A nanobody against a bacterial BON domain-containing protein, followed mutation by mutation

The target is a BON domain-containing protein from the Terrabacteria group, and the binder is a nanobody.

Target sequence: MQDMAELDRYRVTLTTGGAVVMQGAWSNRETGQRKFRSWIGSYGGISEARVVLTERAVDGVEKVLMEWPEA
Starting nanobody, numbered straight along the chain: QVQLVESGGGLVQAGGSLKVSCAASGRTSSVLIYAWFRQAPGKEREFVSGIMRDGFIGYADSVKGRFTISRDNTKNTVSLQMDSLKPEDTAVYYCAAYTRRSVVSSGSGGVSYWGQGTQVTVSS

Co-folded model of the target and the binder:
């Protein structure tokens, strides 16, 4: 039996000007955090860029773990 | 400082395939993301696919599994292979480049340079 929340549990989203440009999802928290930091370093210079790391619960609710720029 | 020229558009029957290409020139080393957008008549321009400098690739859900983005760094081209085409894929396809903020004001969606677009028409 496959648990979709466990496979795509950690999501990193890059938006620019409020629009999603790219998303990735990983099952490993450390990988998600590493991608969060990597995308900030590589893509944070794009106008109005925001990077958000979220965790998806079993019920499908997403919780923000980290956000750049900091709110 | 970056010029983008699309090519390869045309007329194709539903179920067919087509490849569009984007030739980039100028300060291409400054480009962080290349992307394809499309705009159908009466609709807003929408994201189709993108490729990051590190090679990460993203697709809009509506094209996932049917479209494939690729990049040839030696020719500075970004291509979109479109398979299993549907009439709803009919649109002008635009190449876009995202660079660090230097000339772009807020509200542009972050895109620094647009191509002129290439028409793709899928007949039923």
């Amino acid at each position: 039996m496959q648990d979709m929340a466990e496979l795509d549990r950690y999501r990193v989203t890059l938006t620019t000007g409020g629009a999603v440009v790219m998303q990735g999802a990983w099952s490993n928290r450390e990988t998600g955090q590493r991608k969060f930091r990597s995308w900030i370093g590589s893509y944070g210079g794009i106008s109005e860029a925001r990077v958000v790391l979220t965790e998806r619960a079993v019920d499908g609710v997403e919780k923000v773990l980290m956000e750049w720029p900091e709110a | 400082q970056v010029q983008l020229v699309e090519s390869g558009g045309g007329l194709v029957q539903a179920g067919g395939s087509l490849k569009v290409s984007c030739a980039a020139s100028g300060r291409t080393s400054s480009v962080l993301i290349y992307a394809w957008f499309r705009q159908a008549p009466g609709k807003e321009r929408e994201f189709v696919s993108g490729i990051m400098r590190d090679g990460f690739i993203g697709y809009a859900d509506s094209v996932k599994g049917r479209f494939t983005i690729s990049r040839d760094n030696t020719k500075n081209t970004v291509s979109l292979q479109m398979d299993s085409l549907k009439p709803e894929d009919t649109a002008v396809y635009y190449c876009a480049a995202y660079t660090r903020r230097s000339v772009v004001s807020s509200g542009s969606g972050g895109v620094s340079y647009w191509g002129q677009g290439t028409q793709v028409t899928v007949s039923s």

Every structure described here is modelled, and every effect on binding comes from a computed judgement of the interface, not from an experiment.

The first step changed two CDR2 residues, Phe56→Ala and Gly58→Glu. Phe56 had been packed against the target's Met22, Gln23, Gly24, Trp26 and Trp39, while Gly58 made only light contact with Met22. The pair is predicted to be damaging, and the starting design stayed the best design so far. The variant could not be placed on the target with confidence, so there are no new contacts to read. A likely reason is that alanine is too small to replace a large aromatic ring on this greasy surface.

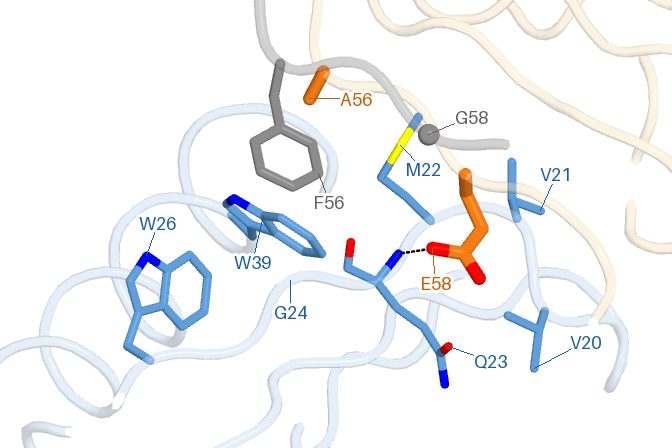
Phe56→Ala and Gly58→Glu, with the old side chains in gray, the new ones in orange and target residues including Met22, Trp26 and Trp39 in blue. The close-ups each come from a single predicted structure, whose polar contacts are dashed; the text goes by what most predictions agree on, which may be fewer bonds.

The next step combined Asp54→Ile in CDR2 with Ser106→Asp and Gly110→Tyr in CDR3. Asp54 had a hydrogen bond to the target's Tyr43. Ser106 lay lightly against Glu48, and Gly110 lightly against Thr16, Ile46 and Ser47. Together these mutations are predicted to be damaging, and they were dropped. Again the model was unsure how the variant would sit. One plausible contribution is charge, since Ser106→Asp puts a negative side chain near the target's negative Glu48.

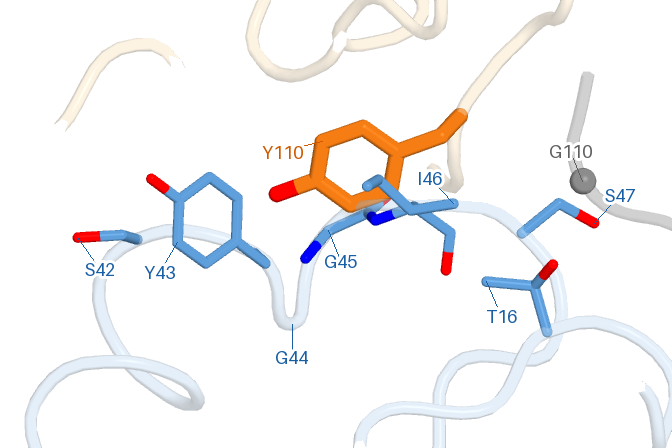
Gly110→Tyr, laid onto the earlier design's pose, near target residues including Thr16, Tyr43, Ile46 and Ser47.

Three CDR2 mutations followed: Arg53→Val, Asp54→Glu and Phe56→Arg. In the best design so far, Arg53 grazed Tyr43, Asp54 hydrogen-bonded to that same tyrosine, and Phe56 covered Met22, Gln23, Gly24, Trp26 and Trp39. The set is predicted to be severely damaging and was not kept. No reliable placement emerged for the new side chains. Arginine is charged and phenylalanine is not, so the exchange at 56 probably suits the mostly hydrophobic surroundings poorly, though the other two mutations may share the blame.

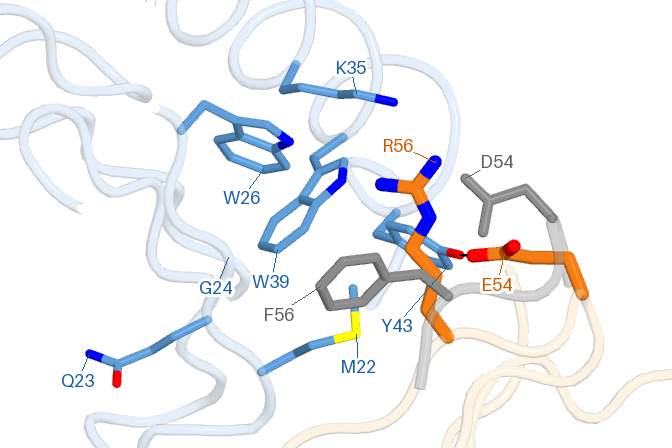
Phe56→Arg and Asp54→Glu, with target residues including Met22, Trp26, Trp39 and Tyr43.

Next came Leu32→Phe in CDR1, Met52→Val in CDR2 and Thr99→Val in CDR3. Leu32 was packed on the target's Tyr43 and Ile46, and Met52 on Met22, Trp39 and Tyr43. Thr99 had slight contact with Gly45 and Ile46. This combination, too, is predicted to be severely damaging, so the starting design was retained. The modelled complex was too uncertain to assign new contacts. Valine is smaller than methionine and may leave space unfilled beside Met22 and Trp39, but the trio was never separated.

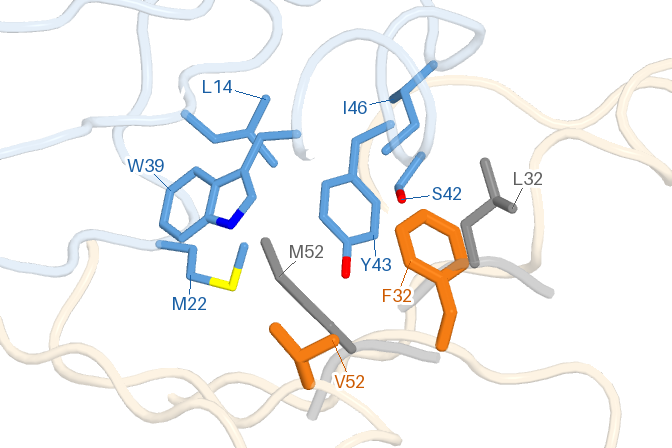
Met52→Val and Leu32→Phe, with target residues including Met22, Trp39, Tyr43 and Ile46.

The following step stayed within CDR3: Ser102→Gly, Val103→Arg and Val111→Ala. None of the old residues had a steady contact with the target. The three mutations are predicted to be strongly advantageous, and all were carried forward as the new best design so far. Gly102 and Arg103 still had no steady contact, and Ala111 merely brushed Thr16. Elsewhere, the backbone of the binder's Tyr59 gained a hydrogen bond to the target's Gln23, while Arg101 no longer packed on Ser47. These small shifts do not explain so large a gain, and nothing shows which mutation matters most.

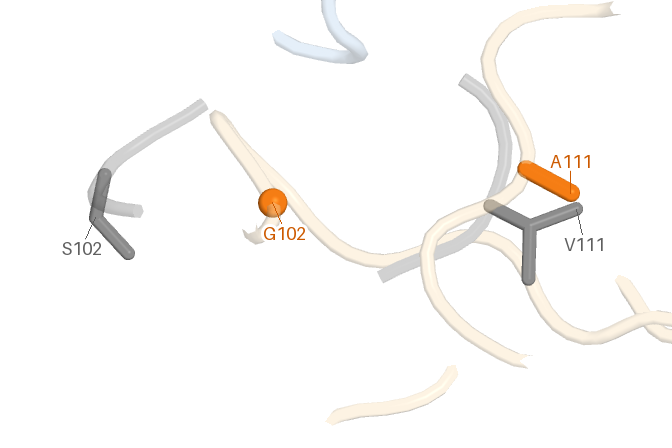
Val111→Ala and Ser102→Gly in CDR3, with no target residue close enough to be drawn.

On that new background, the step was Ile33→Ser in CDR1 with Phe56→His and Tyr59→Phe in CDR2. Ile33 packed on Tyr43 and Ile46. Phe56 now covered Met22, Gly24, Trp26 and Trp39, and Tyr59 held Gln23 through its backbone. The outcome is predicted to be severely damaging, and the best design so far did not change. The variant's position on the target could not be settled. Serine is small and polar, a probable poor substitute for isoleucine beside Ile46, and histidine is more polar than the phenylalanine it replaced.

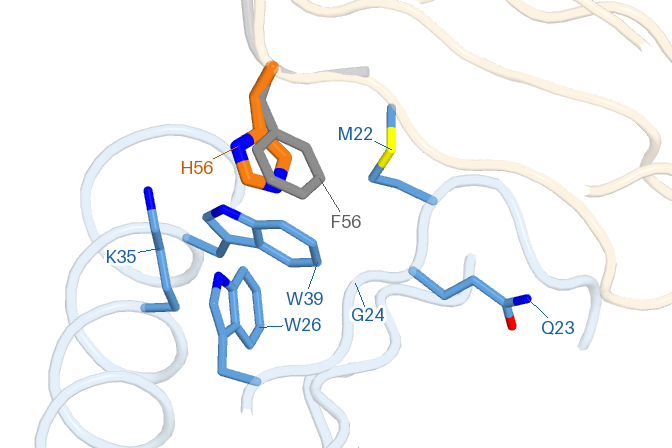
Phe56→His, laid onto the earlier design's pose, near target residues including Met22, Trp26 and Trp39.

Then Asp54→Glu was paired with Phe56→Val. Asp54 was by now only in passing contact with Tyr43, whereas Phe56 kept its broad packing on Met22, Gly24, Trp26 and Trp39. The pair is predicted to be severely damaging and was rejected. Once more, the model offered no dependable pose. Valine is hydrophobic like phenylalanine but much smaller and not aromatic, so greasiness alone is probably not enough at 56. That remains an inference, because Asp54→Glu came along with it.

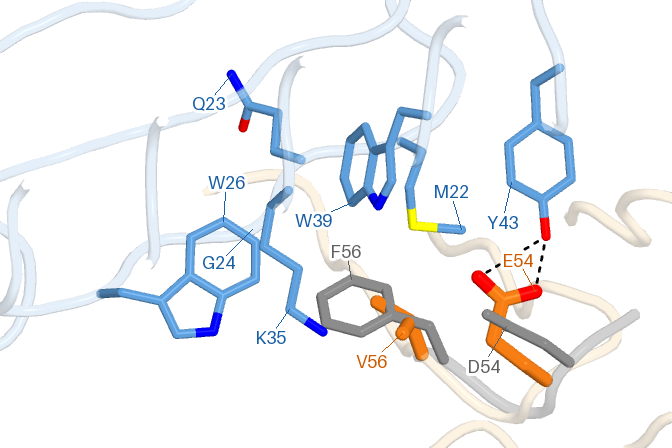
Phe56→Val and Asp54→Glu, with target residues including Met22, Trp26, Trp39 and Tyr43.

A gentler-looking step swapped hydrophobic residues for others: Ile33→Met in CDR1 and Met52→Leu in CDR2. Ile33 packed on Tyr43 and Ile46, and Met52 on Met22, Trp39 and Tyr43. Even so, the pair is predicted to be severely damaging, and neither mutation was kept. This time the new contacts were clear. Leu52 kept the old ones, but Met33 moved to Leu14, Val21 and Met22. The framework also lost Phe47's packing on Met22 and Asp61's salt bridge with Arg11, and Tyr59 lost its backbone bond to Gln23. Side-chain shape seems to matter here as well as hydrophobicity.

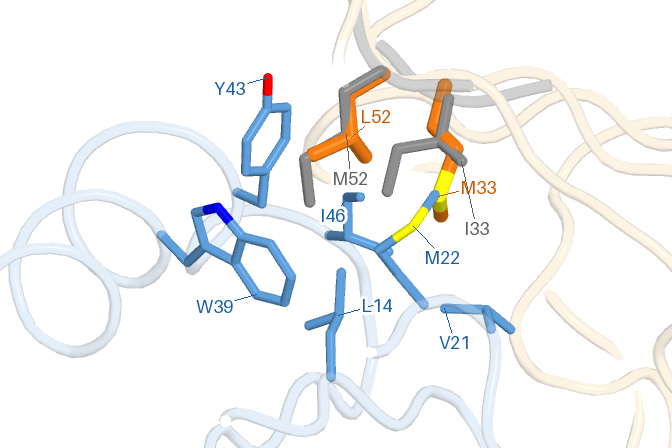
Met52→Leu and Ile33→Met, with target residues including Leu14, Met22, Trp39 and Ile46.

Next, Ile57→Thr in CDR2 joined Arg101→Gly in CDR3. Ile57 only skimmed Met22. Arg101 was joined to the target's Gly45 by a hydrogen bond between the two backbones. The pair is predicted to be advantageous, and both mutations were carried forward into a new best design so far. Thr57 lightly touched Met22 and Gln23, and Gly101 kept the bond to Gly45, which makes sense because that bond never used the arginine side chain. Nearby, Lys64 gained a salt bridge with Asp8, and Val104 now packed on Glu48. The gain cannot be divided between the two mutations.

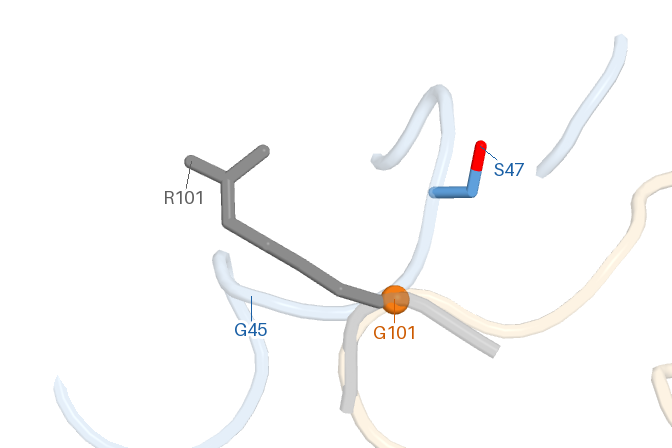
Arg101→Gly, with target residues Gly45 and Ser47.

The CDR3 step that followed was Tyr98→Gln with Arg100→Ser. Tyr98 packed on Val21 and Ile46, and Arg100 on Gly45. These mutations are predicted to be damaging, so the best design so far stood. Gln98 hydrogen-bonded to Thr16 and packed on Thr16 and Val21, but it lost Ile46, and Ser100 had no steady contact. The backbone bonds from Gly101 to Gly45 and from Gly102 to Ser47 disappeared, as did Ile33's packing on Ile46. A polar glutamine probably serves the hydrophobic Val21 and Ile46 less well than tyrosine.

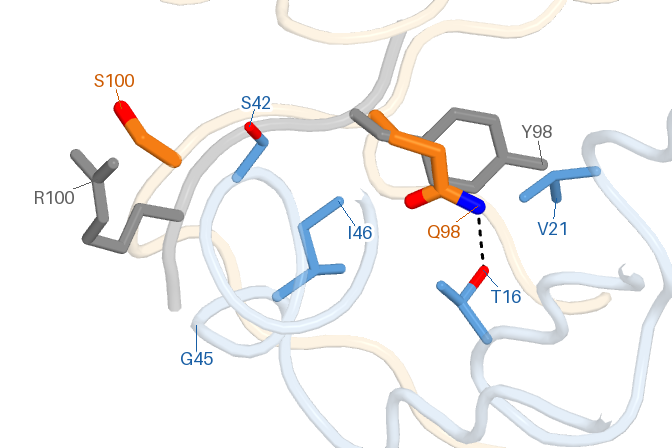
Tyr98→Gln and Arg100→Ser, with target residues including Thr16, Val21, Gly45 and Ile46.

Three glycines were then replaced: Gly50→Leu in CDR2, and Gly102→His and Gly110→Leu in CDR3. Gly50 lightly met Val21 and Met22, the backbone of Gly102 hydrogen-bonded to Ser47, and Gly110 just reached Thr16. The combination is predicted to be severely damaging and was set aside. The model could not place it securely. Bulky side chains where there had been none may cause crowding, but which glycine matters most is unresolved.

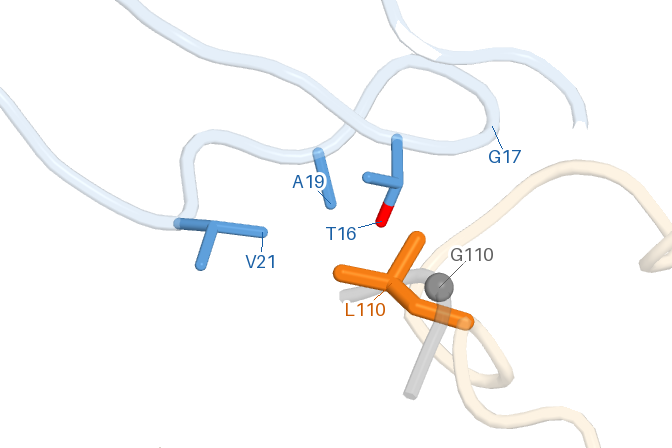
Gly110→Leu, with target residues Thr16, Gly17, Ala19 and Val21.

Ile51→His in CDR2 came next, with Tyr98→Thr and Thr99→Tyr in CDR3. Ile51 had a slight contact with Met22, Tyr98 packed on Val21 and Ile46, and Thr99 touched Ile46 weakly. The trio is predicted to be damaging, and the design carried forward was unchanged. His51 and Tyr99 repeated the faint contacts of their predecessors, while Thr98 kept Ile46 but lost Val21. Ile33 lost Ile46, Gly102 its bond to Ser47, and Val104 its packing on Glu48. Threonine's smaller size probably weakens position 98.

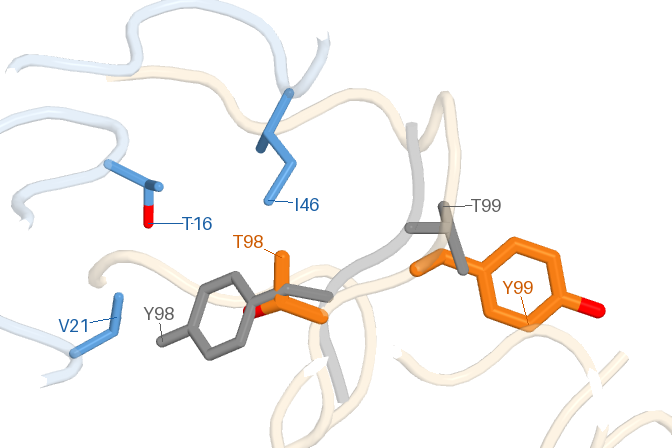
Tyr98→Thr and Thr99→Tyr, with target residues Thr16, Val21 and Ile46.

Two larger aromatics entered CDR2 in the next step, Met52→Phe and Asp54→Tyr. Met52 packed on Met22, Trp39 and Tyr43, and Asp54 made minor contact with Tyr43. The pair is predicted to be severely damaging and was discarded. Phe52 kept the old contacts and added Leu14, and Tyr54 touched Tyr43 no more firmly than aspartate had. But Phe47 lost its packing on Gln23, Tyr59 its backbone bond to Gln23, and Lys64 its salt bridge with Asp8. The added bulk may have shifted the binder, costing more than the extra contact gave.

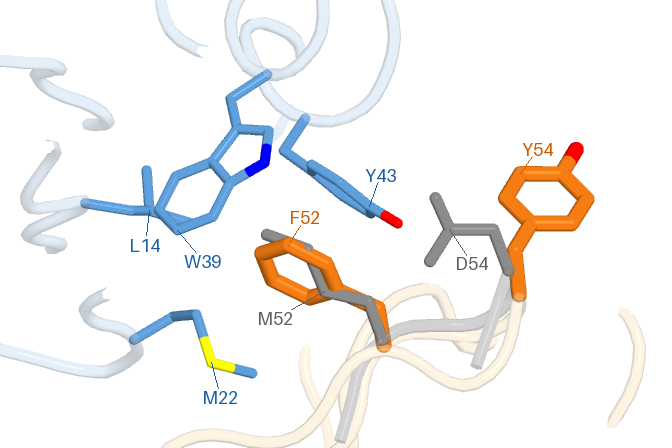
Met52→Phe and Asp54→Tyr, with target residues Leu14, Met22, Trp39 and Tyr43.

The step after that joined Phe56→Leu in CDR2 to Val104→Asp and Gly110→His in CDR3. Phe56 packed on Met22, Gly24, Trp26 and Trp39, Val104 on Ser47 and Glu48, and Gly110 hardly met Thr16. The group is predicted to be severely damaging, leaving the best design so far in place. Leu56 kept only Trp39, and Asp104 had no steady contact. His110 did gain packing on Thr16 and Gly17 and a hydrogen bond to Glu48, while Gly102 lost its bond to Ser47. Leucine's smaller, non-aromatic side chain probably covers too little at 56, though the mutations were not tested apart.

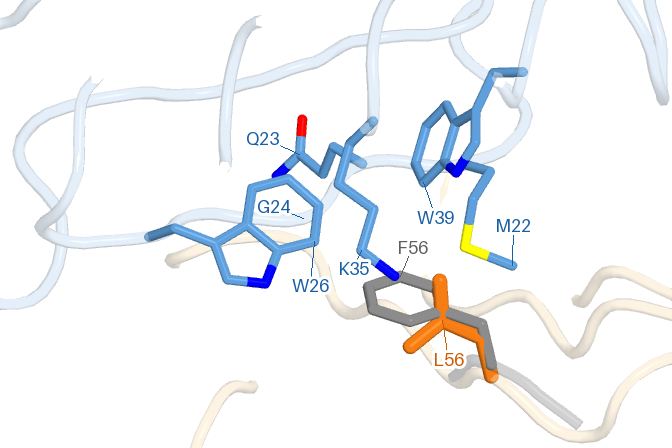
Phe56→Leu, with target residues including Met22, Gly24, Trp26 and Trp39.

Gly110→His then appeared again, now with Tyr98→Leu. Tyr98 packed on Val21 and Ile46, and Gly110 had its slight contact with Thr16. The pair is predicted to be tolerated, with essentially no change, so it was not carried forward. Leu98 kept Val21 and Ile46 and added Thr16. His110 packed on Ala19 and bonded to Thr16 through its backbone, as Gly109 ceased to do. Phe37 gained Val21, while Gly102 lost Ser47 and Val104 lost Glu48. Leucine is large and hydrophobic enough, it seems, to stand in for tyrosine at 98.

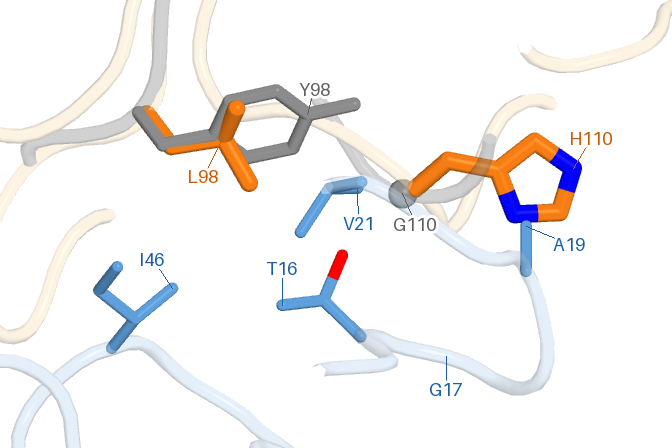
Tyr98→Leu and Gly110→His, with target residues including Thr16, Ala19, Val21 and Ile46.

Next were Gly58→Pro in CDR2 and Gly102→Arg in CDR3. Gly58 lightly touched Met22 and Gln23, and Gly102's backbone was bonded to Ser47. The pair is predicted to be severely damaging, and both glycines stayed. No trustworthy pose was found. Arginine is far larger than glycine and may not fit where the backbone runs close to Ser47, but proline at 58 could be equally responsible.

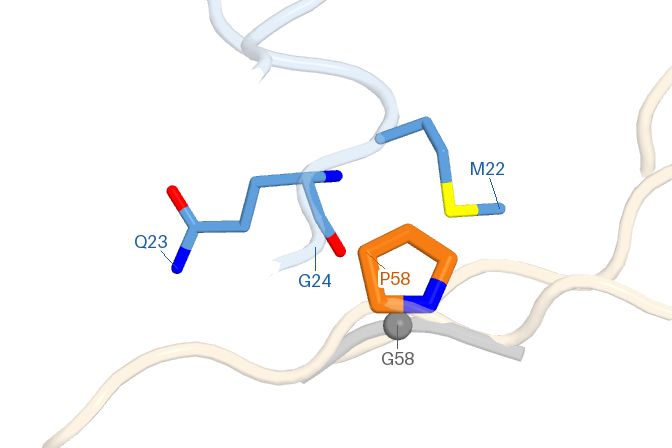
Gly58→Pro, laid onto the earlier design's pose, near target residues Met22, Gln23 and Gly24.

Thr57→Lys in CDR2 was then combined with Val104→Tyr in CDR3. Thr57 lay lightly on Met22 and Gln23, and Val104 packed on Ser47 and Glu48. This pair is predicted to be tolerated, about level with the best design so far, which was kept. Lys57 still touched Met22 a little. Tyr104 gave up Ser47 but packed on Gly17 and Glu48, and its side chain hydrogen-bonded to Gly17's backbone. Tyrosine's polar hydroxyl and larger size may make up for the lost contact.

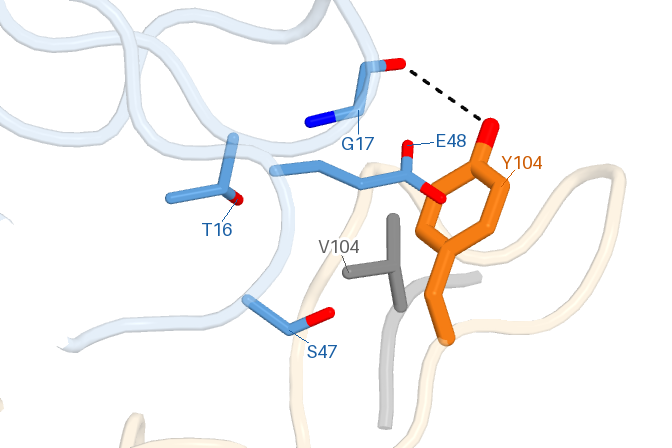
Val104→Tyr, with target residues Thr16, Gly17, Ser47 and Glu48.

Ile33→Met and Met52→Leu returned together, joined by Arg53→Leu in CDR2. Ile33 packed on Tyr43 and Ile46, Met52 on Met22, Trp39 and Tyr43, and Arg53 made a faint contact with Tyr43. The trio is predicted to be severely damaging and was turned down. Met33 now packed on Leu14, Val21 and Ile46, and Leu52 kept its predecessor's contacts. Leu53 packed on Tyr43 and bonded to it through its backbone. Phe47's packing on Gln23 and Lys64's salt bridge with Asp8 were lost. Better contact at 53 evidently did not offset the rest, perhaps because the reshaped hydrophobic side chains fit less well.

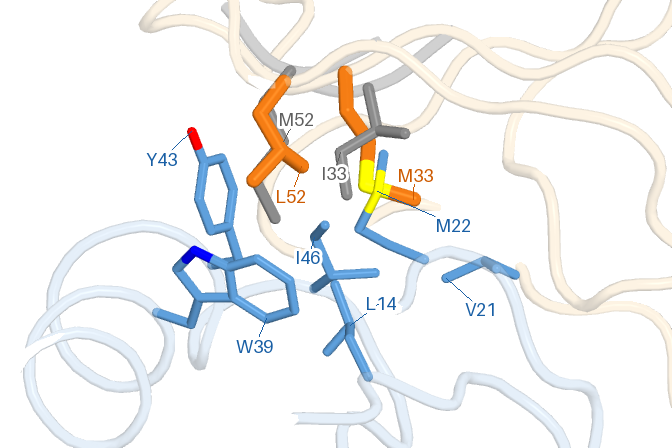
Met52→Leu and Ile33→Met, with target residues including Leu14, Val21, Trp39 and Tyr43.

Another CDR3 step changed Ser108→Asn, Gly109→Phe and Ser112→Asp. Gly109 held Thr16 through a backbone hydrogen bond, while the two serines had no steady contact. The set is predicted to be damaging, and the best design so far remained. Phe109 kept the backbone bond and added packing on Ala19, and Asn108 and Asp112 still touched nothing steadily. The contacts do not account for the loss.

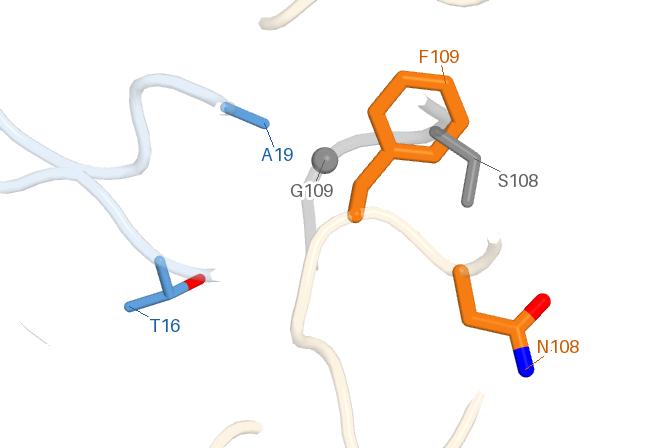
Gly109→Phe and Ser108→Asn, with target residues Thr16 and Ala19.

That was the last step. The overall best is therefore the design carrying Ser102→Gly, Val103→Arg, Val111→Ala, Ile57→Thr and Arg101→Gly, and its predicted binding is far stronger than the starting nanobody's.

Final nanobody: QVQLVESGGGLVQAGGSLKVSCAASGRTSSVLIYAWFRQAPGKEREFVSGIMRDGFTGYADSVKGRFTISRDNTKNTVSLQMDSLKPEDTAVYYCAAYTRGGRVSSGSGGASYWGQGTQVTVSS

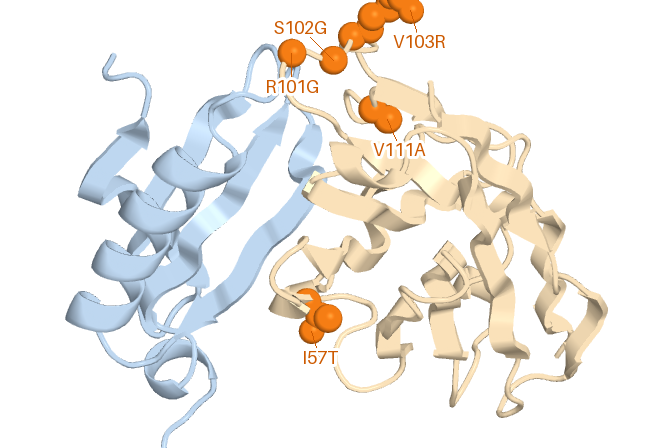
The whole final complex, with the target in pale blue, the binder in pale orange and the side chains that differ from the start as orange spheres.

What does this target want from a binder? The predictions favor a hydrophobic center. Phe56 lies over Met22, Gly24, Trp26 and Trp39, and every replacement tried there, whether small, charged, polar or merely greasy, came out worse, though always in company. A large aromatic is the safest choice. Met52, on Met22, Trp39 and Tyr43, and Ile33, on Tyr43 and Ile46, also look best left alone: even close hydrophobic substitutes appeared only in losing combinations. Leu32 shares Ile33's neighbors, but its single test was mixed with others. Position 98 needs a sizeable hydrophobic side chain for Val21 and Ile46. Tyrosine and leucine both serve, while glutamine and threonine came with losses.

Around that center, the backbone does much of the work. Tyr59 reaches Gln23, Gly101 reaches Gly45, Gly102 reaches Ser47 and Gly109 reaches Thr16. Glycine is favored at 101 and 102, and large residues at 102 are best avoided, with the caution that they were never tested alone. Position 110 is more forgiving, since histidine was tolerated there. At 104, valine or tyrosine suits Ser47, Glu48 and Gly17, whereas an acid near Glu48 is a risk. At the edge, Asp61 pairs with Arg11 and Lys64 with Asp8, opposite charges worth preserving. Finally, the largest predicted gain came from CDR3 residues with almost no direct contact, so a loop's own makeup deserves attention even where it does not touch the target.